# Mutating an antibody Fv against 3-deoxy-D-manno-octulosonate 8-phosphate phosphatase

The target is 3-deoxy-D-manno-octulosonate 8-phosphate phosphatase from Cystobacterineae.

Target sequence: MNQDLESLKARVARLSVMIFDIDGTLTDGRIFWVPNSGWTQMYSVRDGMGIKRLQEVGIEVAAISGGDSLSAQMRMQSLGLRHVHFGSQDKVAHFEKLLGILNVSAENCGYMGDEVVDLPLLNAVGFSATVPEAPDEVRAQVHYVAQRAAGFGAAREVCEFILKHRTRSAPAT

Starting Fv, numbered sequentially along each chain: VH: QVQLQESGPGLVKPSQTLSLTCSFSGFSQSAPAITMGWIRQPSGKGLEWLAHILLDGEKKYNPSLKSRLTISKDTSKNQVSLKITSVTAADTAVYFCAHIEPYEGYFEYWGQGTLVTVSS VL: DIQMTQSTSSLSASVGDRVTITCRASQSVRNYLNWYQQKPGKAVKLLIYYAKVLQSGVPSRFSGSGSGTDYTLTISSLQQEDFATYFCQQDNNYPFTFGQGTKLEIK

The two are predicted to dock like this:
Amino acid sequence: MNQDLESLKARVARLSVMIFDIDGTLTDGRIFWVPNSGWTQMYSVRDGMGIKRLQEVGIEVAAISGGDSLSAQMRMQSLGLRHVHFGSQDKVAHFEKLLGILNVSAENCGYMGDEVVDLPLLNAVGFSATVPEAPDEVRAQVHYVAQRAAGFGAAREVCEFILKHRTRSAPAT
Amino acid sequence: QVQLQESGPGLVKPSQTLSLTCSFSGFSQSAPAITMGWIRQPSGKGLEWLAHILLDGEKKYNPSLKSRLTISKDTSKNQVSLKITSVTAADTAVYFCAHIEPYEGYFEYWGQGTLVTVSS
Amino acid sequence: DIQMTQSTSSLSASVGDRVTITCRASQSVRNYLNWYQQKPGKAVKLLIYYAKVLQSGVPSRFSGSGSGTDYTLTISSLQQEDFATYFCQQDNNYPFTFGQGTKLEIK
């Protein structure tokens, strides 16, 4: 696994797309019931700001989630995401479809996820990240492990790392 | 089957407020997850986006109409409404409501449109 | 505001012809470009979104291409039901804007 900083910089310099899992990555993994909305989750405004900052520099932000709650749908829309897939049972298949739509290669994409089911996609992208709460086998296989907790700034930290080490190519607009 | 139906006054006098309603049905999603907007077309001319309302209730307006627009959604009635204040002859058009996907900016399903004429 | 230009306002063709309709944006719209069909007395119909993705239920003779500022709708073999007005629309930036339309007429 790439662990040296120069290798990480090279990986994030190629990114034009950053993809997030939702449950356990943008949330802390806890759910609660809300009448007329169903199961819902809490999100970090810090993570939201990180996502907005990626978008401001022309990085396309997407989400691929196994869940499909109305709360998650509203959150992704509020962040201005244009490519969101809910209810995924095969995240690699949806990732490959997204590559075709965006006309980019896997090395131009990053993915942040938190579970063993995410490993096929984490291993397929050019930059992989996870949260500190992830299982040992997930943390051992990704390029970057956040120090901040899931749902409490982990995604913001990864966004900041990308922003700090991206190259000054002409960003997509 | 998705159905959208506009209703409006047909004729409005200058300086009055134009009010339009769109009733929608046949979506598999619940009403809060359904996002709608308004587009108009003056006779023999192109299409002009006016407004839409997002999942969380945020409203987006065409700035060219300088805050004359108000869009609202009534989920209990499956309706989206548009008001245009201080109308002039330039507001004479066919008005369409249309469904917009929550993360997209394309209009998937359109109503048939309703003609509004602004005339004294 | 992003201006969308369809330089051809009217186009004549025969059944079976291959037809192309063009659309130019005043700045890059990053493939956030959609195509619509309008017939008199009918609801407007979405054909293509994100420059090249065919909407469900739209015949495969329709296709979209292009990138950046220049986009094209192609009808590979024109059918009688395809005589209509075609509009492009960008959704890269608010306000969303449409081209002026290209009317496709029977020769």

All structures and outcomes here come from computational predictions of the interface, not from measurements.

## Design 1: heavy-chain P32Q

The starting Fv is the first reference, the best design so far against which mutations are judged. Its heavy-chain Pro32, in CDR-H1, has no consistent target contact. With glutamine here, predicted binding is about the same. Gln32 only grazes target Leu70 and Met74, probably too lightly to matter.

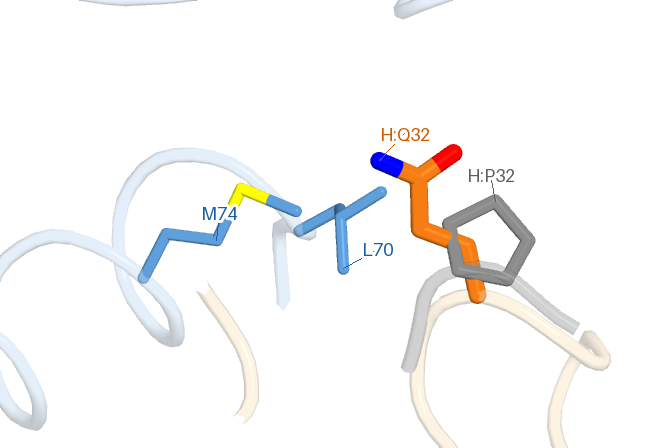
Heavy-chain P32Q near target Leu70 and Met74, with the old side chain gray, the new one orange and target residues blue. In every panel, a dashed line is a polar contact in that particular model; some don't hold up in repeat predictions, and the text doesn't count them.

## Design 2: heavy-chain L54Y/D56E

In CDR-H2, heavy-chain Leu54 rests against target Gln77, while Asp56 brushes Gln77 and Ser78. Changing them to tyrosine and glutamate leaves predicted binding essentially unchanged. Tyr54 still meets Gln77, the longer Glu56 reaches target Met74, and heavy-chain Glu58 gains a hydrogen bond to Gln77. Added contacts need not bring a net benefit.

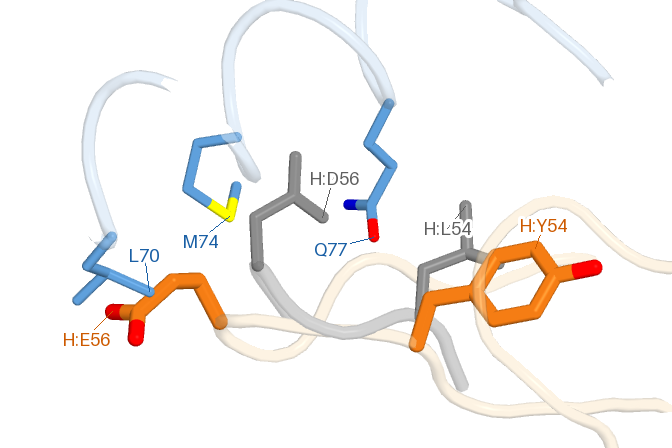
Heavy-chain L54Y/D56E with target Leu70, Met74 and Gln77, the old binder overlaid on the new pose.

## Design 3: heavy-chain L54F

Heavy-chain Leu54, lying against target Gln77, now becomes phenylalanine. Predicted binding is weaker. The ring keeps the Gln77 contact, but light-chain Arg30 loses its salt bridge to target Glu60, so the cost may arise elsewhere in the interface.

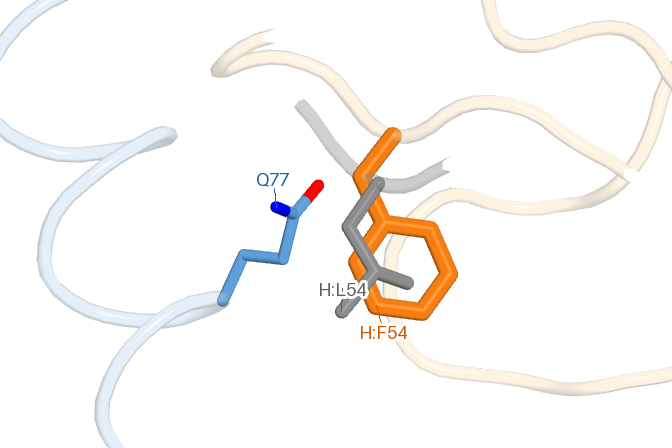
Heavy-chain L54F beside target Gln77.

## Design 4: heavy-chain L55I

Heavy-chain Leu55 nestles against target Gln73, Met74 and Gln77, and its backbone hydrogen-bonds to Gln77. Its isomer isoleucine gives similar predicted binding. Ile55 keeps all but the Gln73 contact, and a new hydrogen bond from heavy-chain Asp56 to Gln77 may offset that loss.

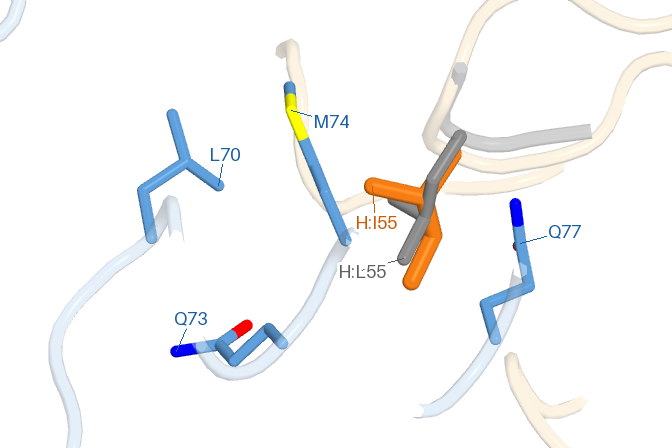
Heavy-chain L55I among target Leu70, Gln73, Met74 and Gln77.

## Design 5: heavy-chain Y103N / light-chain D91E

Heavy-chain Tyr103, in CDR-H3, contacts target Met76, Gln77, Arg82, Val84 and Phe86. It also hydrogen-bonds to the Gln73 backbone and, through its own backbone, to Arg82. Light-chain Asp91 holds Arg82 with a salt bridge and a backbone hydrogen bond.

With asparagine and glutamate in their places, predicted binding is far weaker. The Fv cannot be placed reliably, so its new contacts are unknown. Losing the large aromatic ring is a plausible cause, but the two mutations cannot be separated.

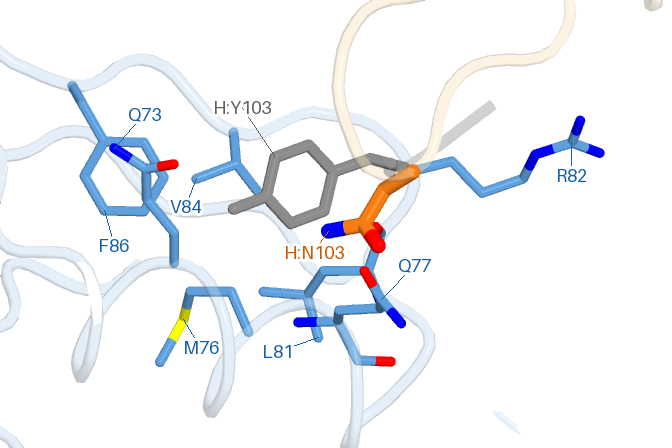
Heavy-chain Y103N with target Gln73, Met76, Gln77, Leu81, Arg82, Val84 and Phe86.

## Design 6: heavy-chain L54K

Lysine takes the place of heavy-chain Leu54 next to target Gln77. Predicted binding is stronger, and this design replaces the starting Fv as the reference.

Lys54 still leans on Gln77, while light-chain Arg30 now sits near target Arg82, a normally unfavorable pairing of like charges. These contacts do not explain the gain. Perhaps a flexible chain with a charged tip suits this polar neighbor better than leucine or a rigid ring.

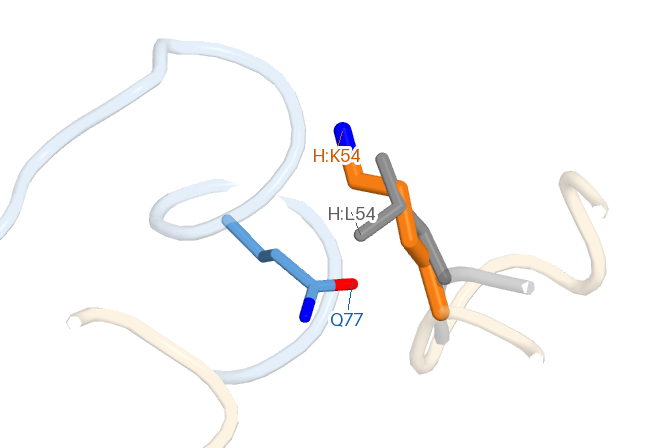
Heavy-chain L54K beside target Gln77.

## Design 7: heavy-chain A33I/P102S

Heavy-chain Ala33 lightly touches target Leu70 and Gln73, and the backbone of heavy-chain Pro102 hydrogen-bonds to target Gln77. Substituting isoleucine and serine makes predicted binding weaker. Ile33 settles against Gln73 and Ser102 keeps the hydrogen bond, so the contacts show no obvious fault. Serine may loosen CDR-H3, or isoleucine may crowd its surroundings.

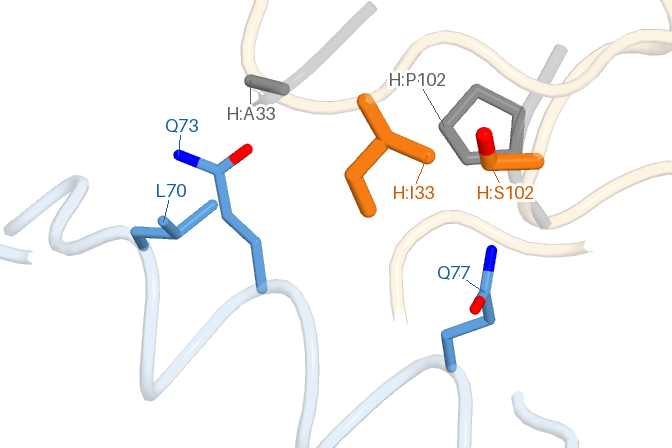
Heavy-chain A33I/P102S with target Leu70, Gln73 and Gln77.

## Design 8: heavy-chain E104Q

Heavy-chain Glu104 lies against target Arg82, and glutamine keeps its shape while removing its charge. The result is stronger predicted binding, so E104Q joins L54K in the reference.

Gln104 hydrogen-bonds to the Arg82 backbone. Glutamate formed no salt bridge with that arginine, so a neutral amide, which can donate hydrogen bonds and is easier to withdraw from water, may fit better.

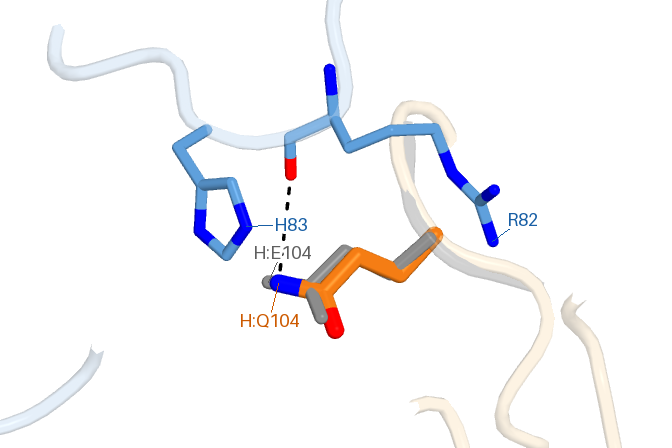
Heavy-chain E104Q near target Arg82 and His83.

## Design 9: heavy-chain T35I / light-chain D91T

Heavy-chain Thr35, with no regular target contact, becomes isoleucine. Light-chain Asp91, the salt-bridge partner of target Arg82, becomes threonine. Together they make predicted binding stronger, and both enter the reference.

Ile35 just reaches target Gln77. Thr91 keeps the backbone hydrogen bond to Arg82 without the salt bridge, and heavy-chain Gln104 loses its bond to the Arg82 backbone. The contacts leave the improvement unexplained, and neither mutation can take the credit alone.

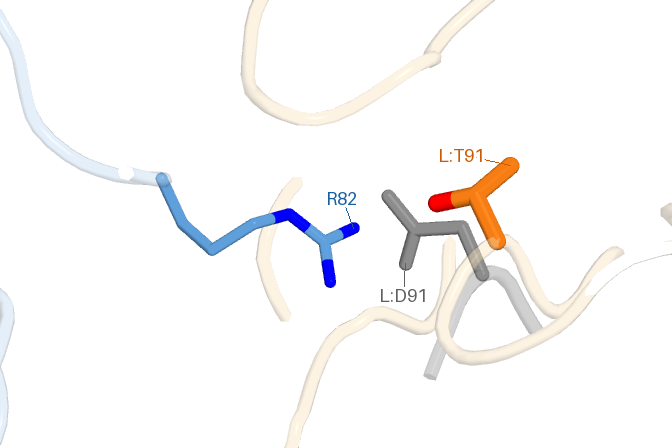
Light-chain D91T beside target Arg82.

## Design 10: light-chain Y32S

Light-chain Tyr32, in CDR-L1, hydrogen-bonds to target Glu60 and His83 and rests on Arg82. When it shrinks to serine, predicted binding hardly changes, and the reference keeps tyrosine.

Ser32, light-chain Arg30 and heavy-chain Gln104 gain hydrogen bonds to Arg82, while heavy-chain Tyr103 and light-chain Thr91 lose theirs. The rearranged network seems to make up for the missing ring.

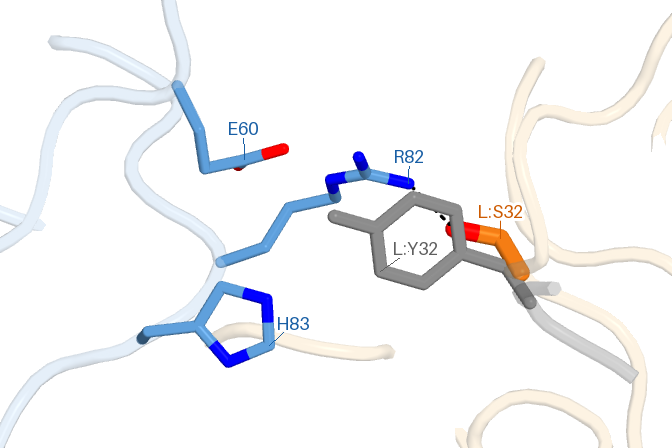
Light-chain Y32S with target Glu60, Arg82 and His83.

## Design 11: heavy-chain L55I / light-chain Y50R

Heavy-chain Leu55, against target Gln73, Met74 and Gln77, again becomes isoleucine. Light-chain Tyr50, which covers target His83, Ile101 and Leu102, becomes arginine. The pair gives weaker predicted binding.

Ile55 preserves its contacts, but Arg50 only skims the tyrosine's partners. Light-chain Lys52 also loses its hold on target Gly100 and Ile101. Since L55I was neutral in an earlier background, the likelier cause is placing a charge on a largely hydrophobic patch.

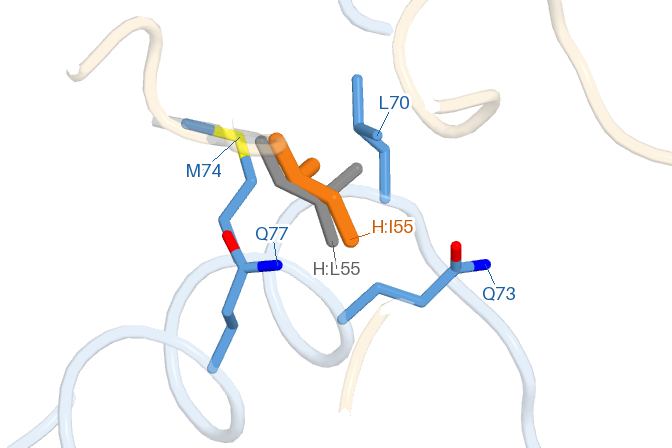
Heavy-chain L55I with target Leu70, Gln73, Met74 and Gln77.

## Design 12: heavy-chain Y103T / light-chain K52L

Heavy-chain Tyr103 spans the target's Gln77 helix and Val84 strand. Light-chain Lys52 hydrogen-bonds to the target Gly100 backbone and lies along Ile101. Changing them to threonine and leucine leaves predicted binding much weaker, with no dependable placement of the Fv. As in design 5, a small side chain probably cannot fill the tyrosine's space, although losing the lysine may contribute.

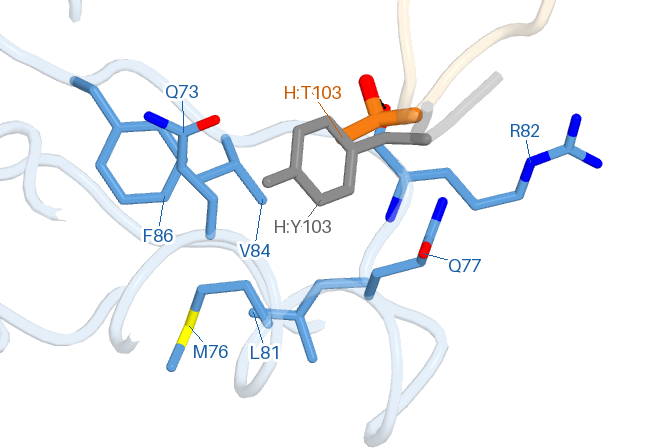
Heavy-chain Y103T with target Gln73, Met76, Gln77, Leu81, Arg82, Val84 and Phe86.

## Design 13: heavy-chain L55S

Serine replaces heavy-chain Leu55, which sits on target Gln73, Met74 and Gln77. Predicted binding comes out weaker. Ser55 touches Met74 and hydrogen-bonds to Gln77, but Gln77 loses its contact with heavy-chain Lys54 and its bonds to the backbones of heavy-chain residues 55 and 102. Hydrophobic bulk, which isoleucine also supplies, appears to seat the loop on this helix.

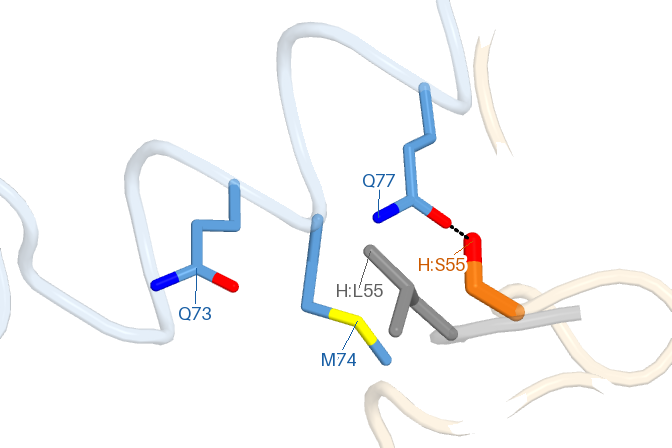
Heavy-chain L55S near target Gln73, Met74 and Gln77.

## Design 14: heavy-chain Q104L

In the reference, heavy-chain Gln104 makes only glancing contact with target Arg82 and His83. With leucine, predicted binding is far weaker.

Leu104 presses on Arg82 and forms a backbone hydrogen bond to it, while light-chain Lys52 loses contact with target Ile101. These changes hardly account for so large a drop. Read alongside design 8, the result suggests that this position prefers a polar, uncharged side chain.

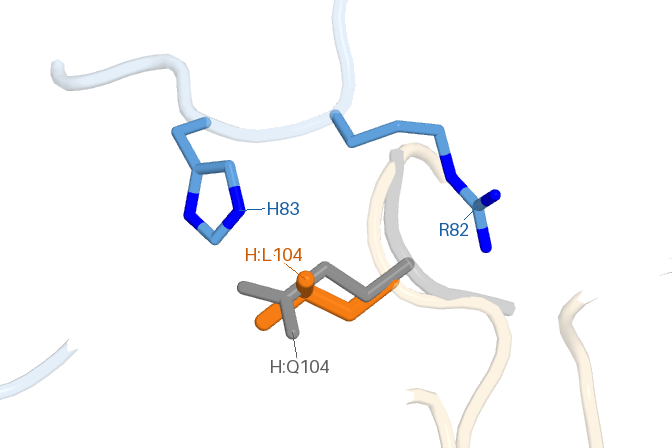
Heavy-chain Q104L near target Arg82 and His83.

## Design 15: light-chain R30Q

Light-chain Arg30 lies close to the positive charge of target Arg82, and glutamine removes that pairing. Predicted binding becomes much weaker.

The Fv shifts, and Gln30 meets target Lys164. Heavy-chain Lys54 leaves target Gln77, while heavy-chain Leu55 loses its Gln73 contact and its backbone bond to Gln77. Arg30 may help orient the whole Fv despite the apparent repulsion.

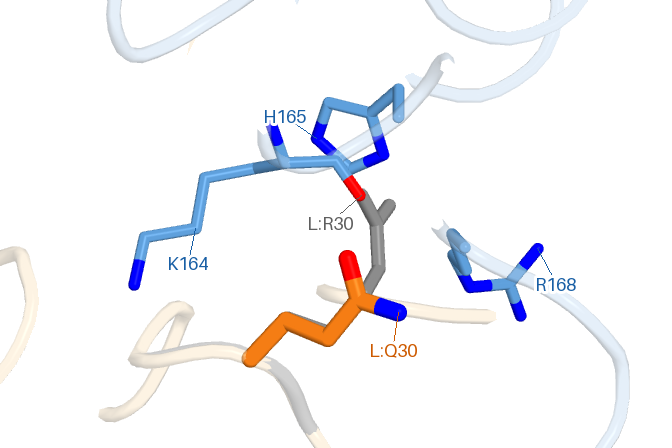
Light-chain R30Q with target Lys164, His165 and Arg168, the old binder overlaid on the new pose.

## The final design: heavy-chain T35I/L54K/E104Q and light-chain D91T

Design 9 is the best overall, with far stronger predicted binding than the starting Fv and a confidently modelled interface.

Final Fv: VH: QVQLQESGPGLVKPSQTLSLTCSFSGFSQSAPAIIMGWIRQPSGKGLEWLAHIKLDGEKKYNPSLKSRLTISKDTSKNQVSLKITSVTAADTAVYFCAHIEPYQGYFEYWGQGTLVTVSS VL: DIQMTQSTSSLSASVGDRVTITCRASQSVRNYLNWYQQKPGKAVKLLIYYAKVLQSGVPSRFSGSGSGTDYTLTISSLQQEDFATYFCQQTNNYPFTFGQGTKLEIK

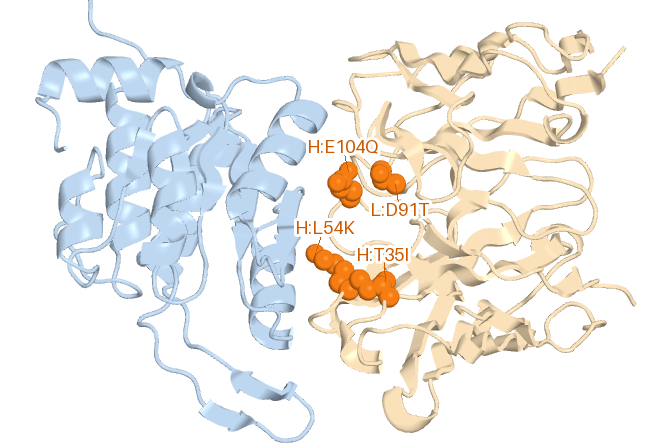
The final complex, with the target pale blue, the binder pale orange and side chains that differ from the start as orange spheres.

## What this target wants from a binder

The predictions favor an interface built around target Gln77 and Arg82. On the heavy chain, that means a large aromatic tyrosine at 103, a bulky aliphatic residue at 55, flexible lysine at 54 and neutral, polar glutamine at 104, with the Pro102 backbone bonding to Gln77.

On the light chain, they favor Tyr50 and Lys52 against the target's Gly100 to Leu102 patch, and arginine at 30. Position 32 accepts tyrosine or serine. Thr91 is favored together with heavy-chain Ile35, even without a salt bridge to Arg82.

The predictions argue against phenylalanine at heavy-chain 54, serine at 55, leucine at 104 and glutamine at light-chain 30. Paired mutations also cast doubt on small residues at heavy-chain 103, heavy-chain A33I/P102S and arginine at light-chain 50.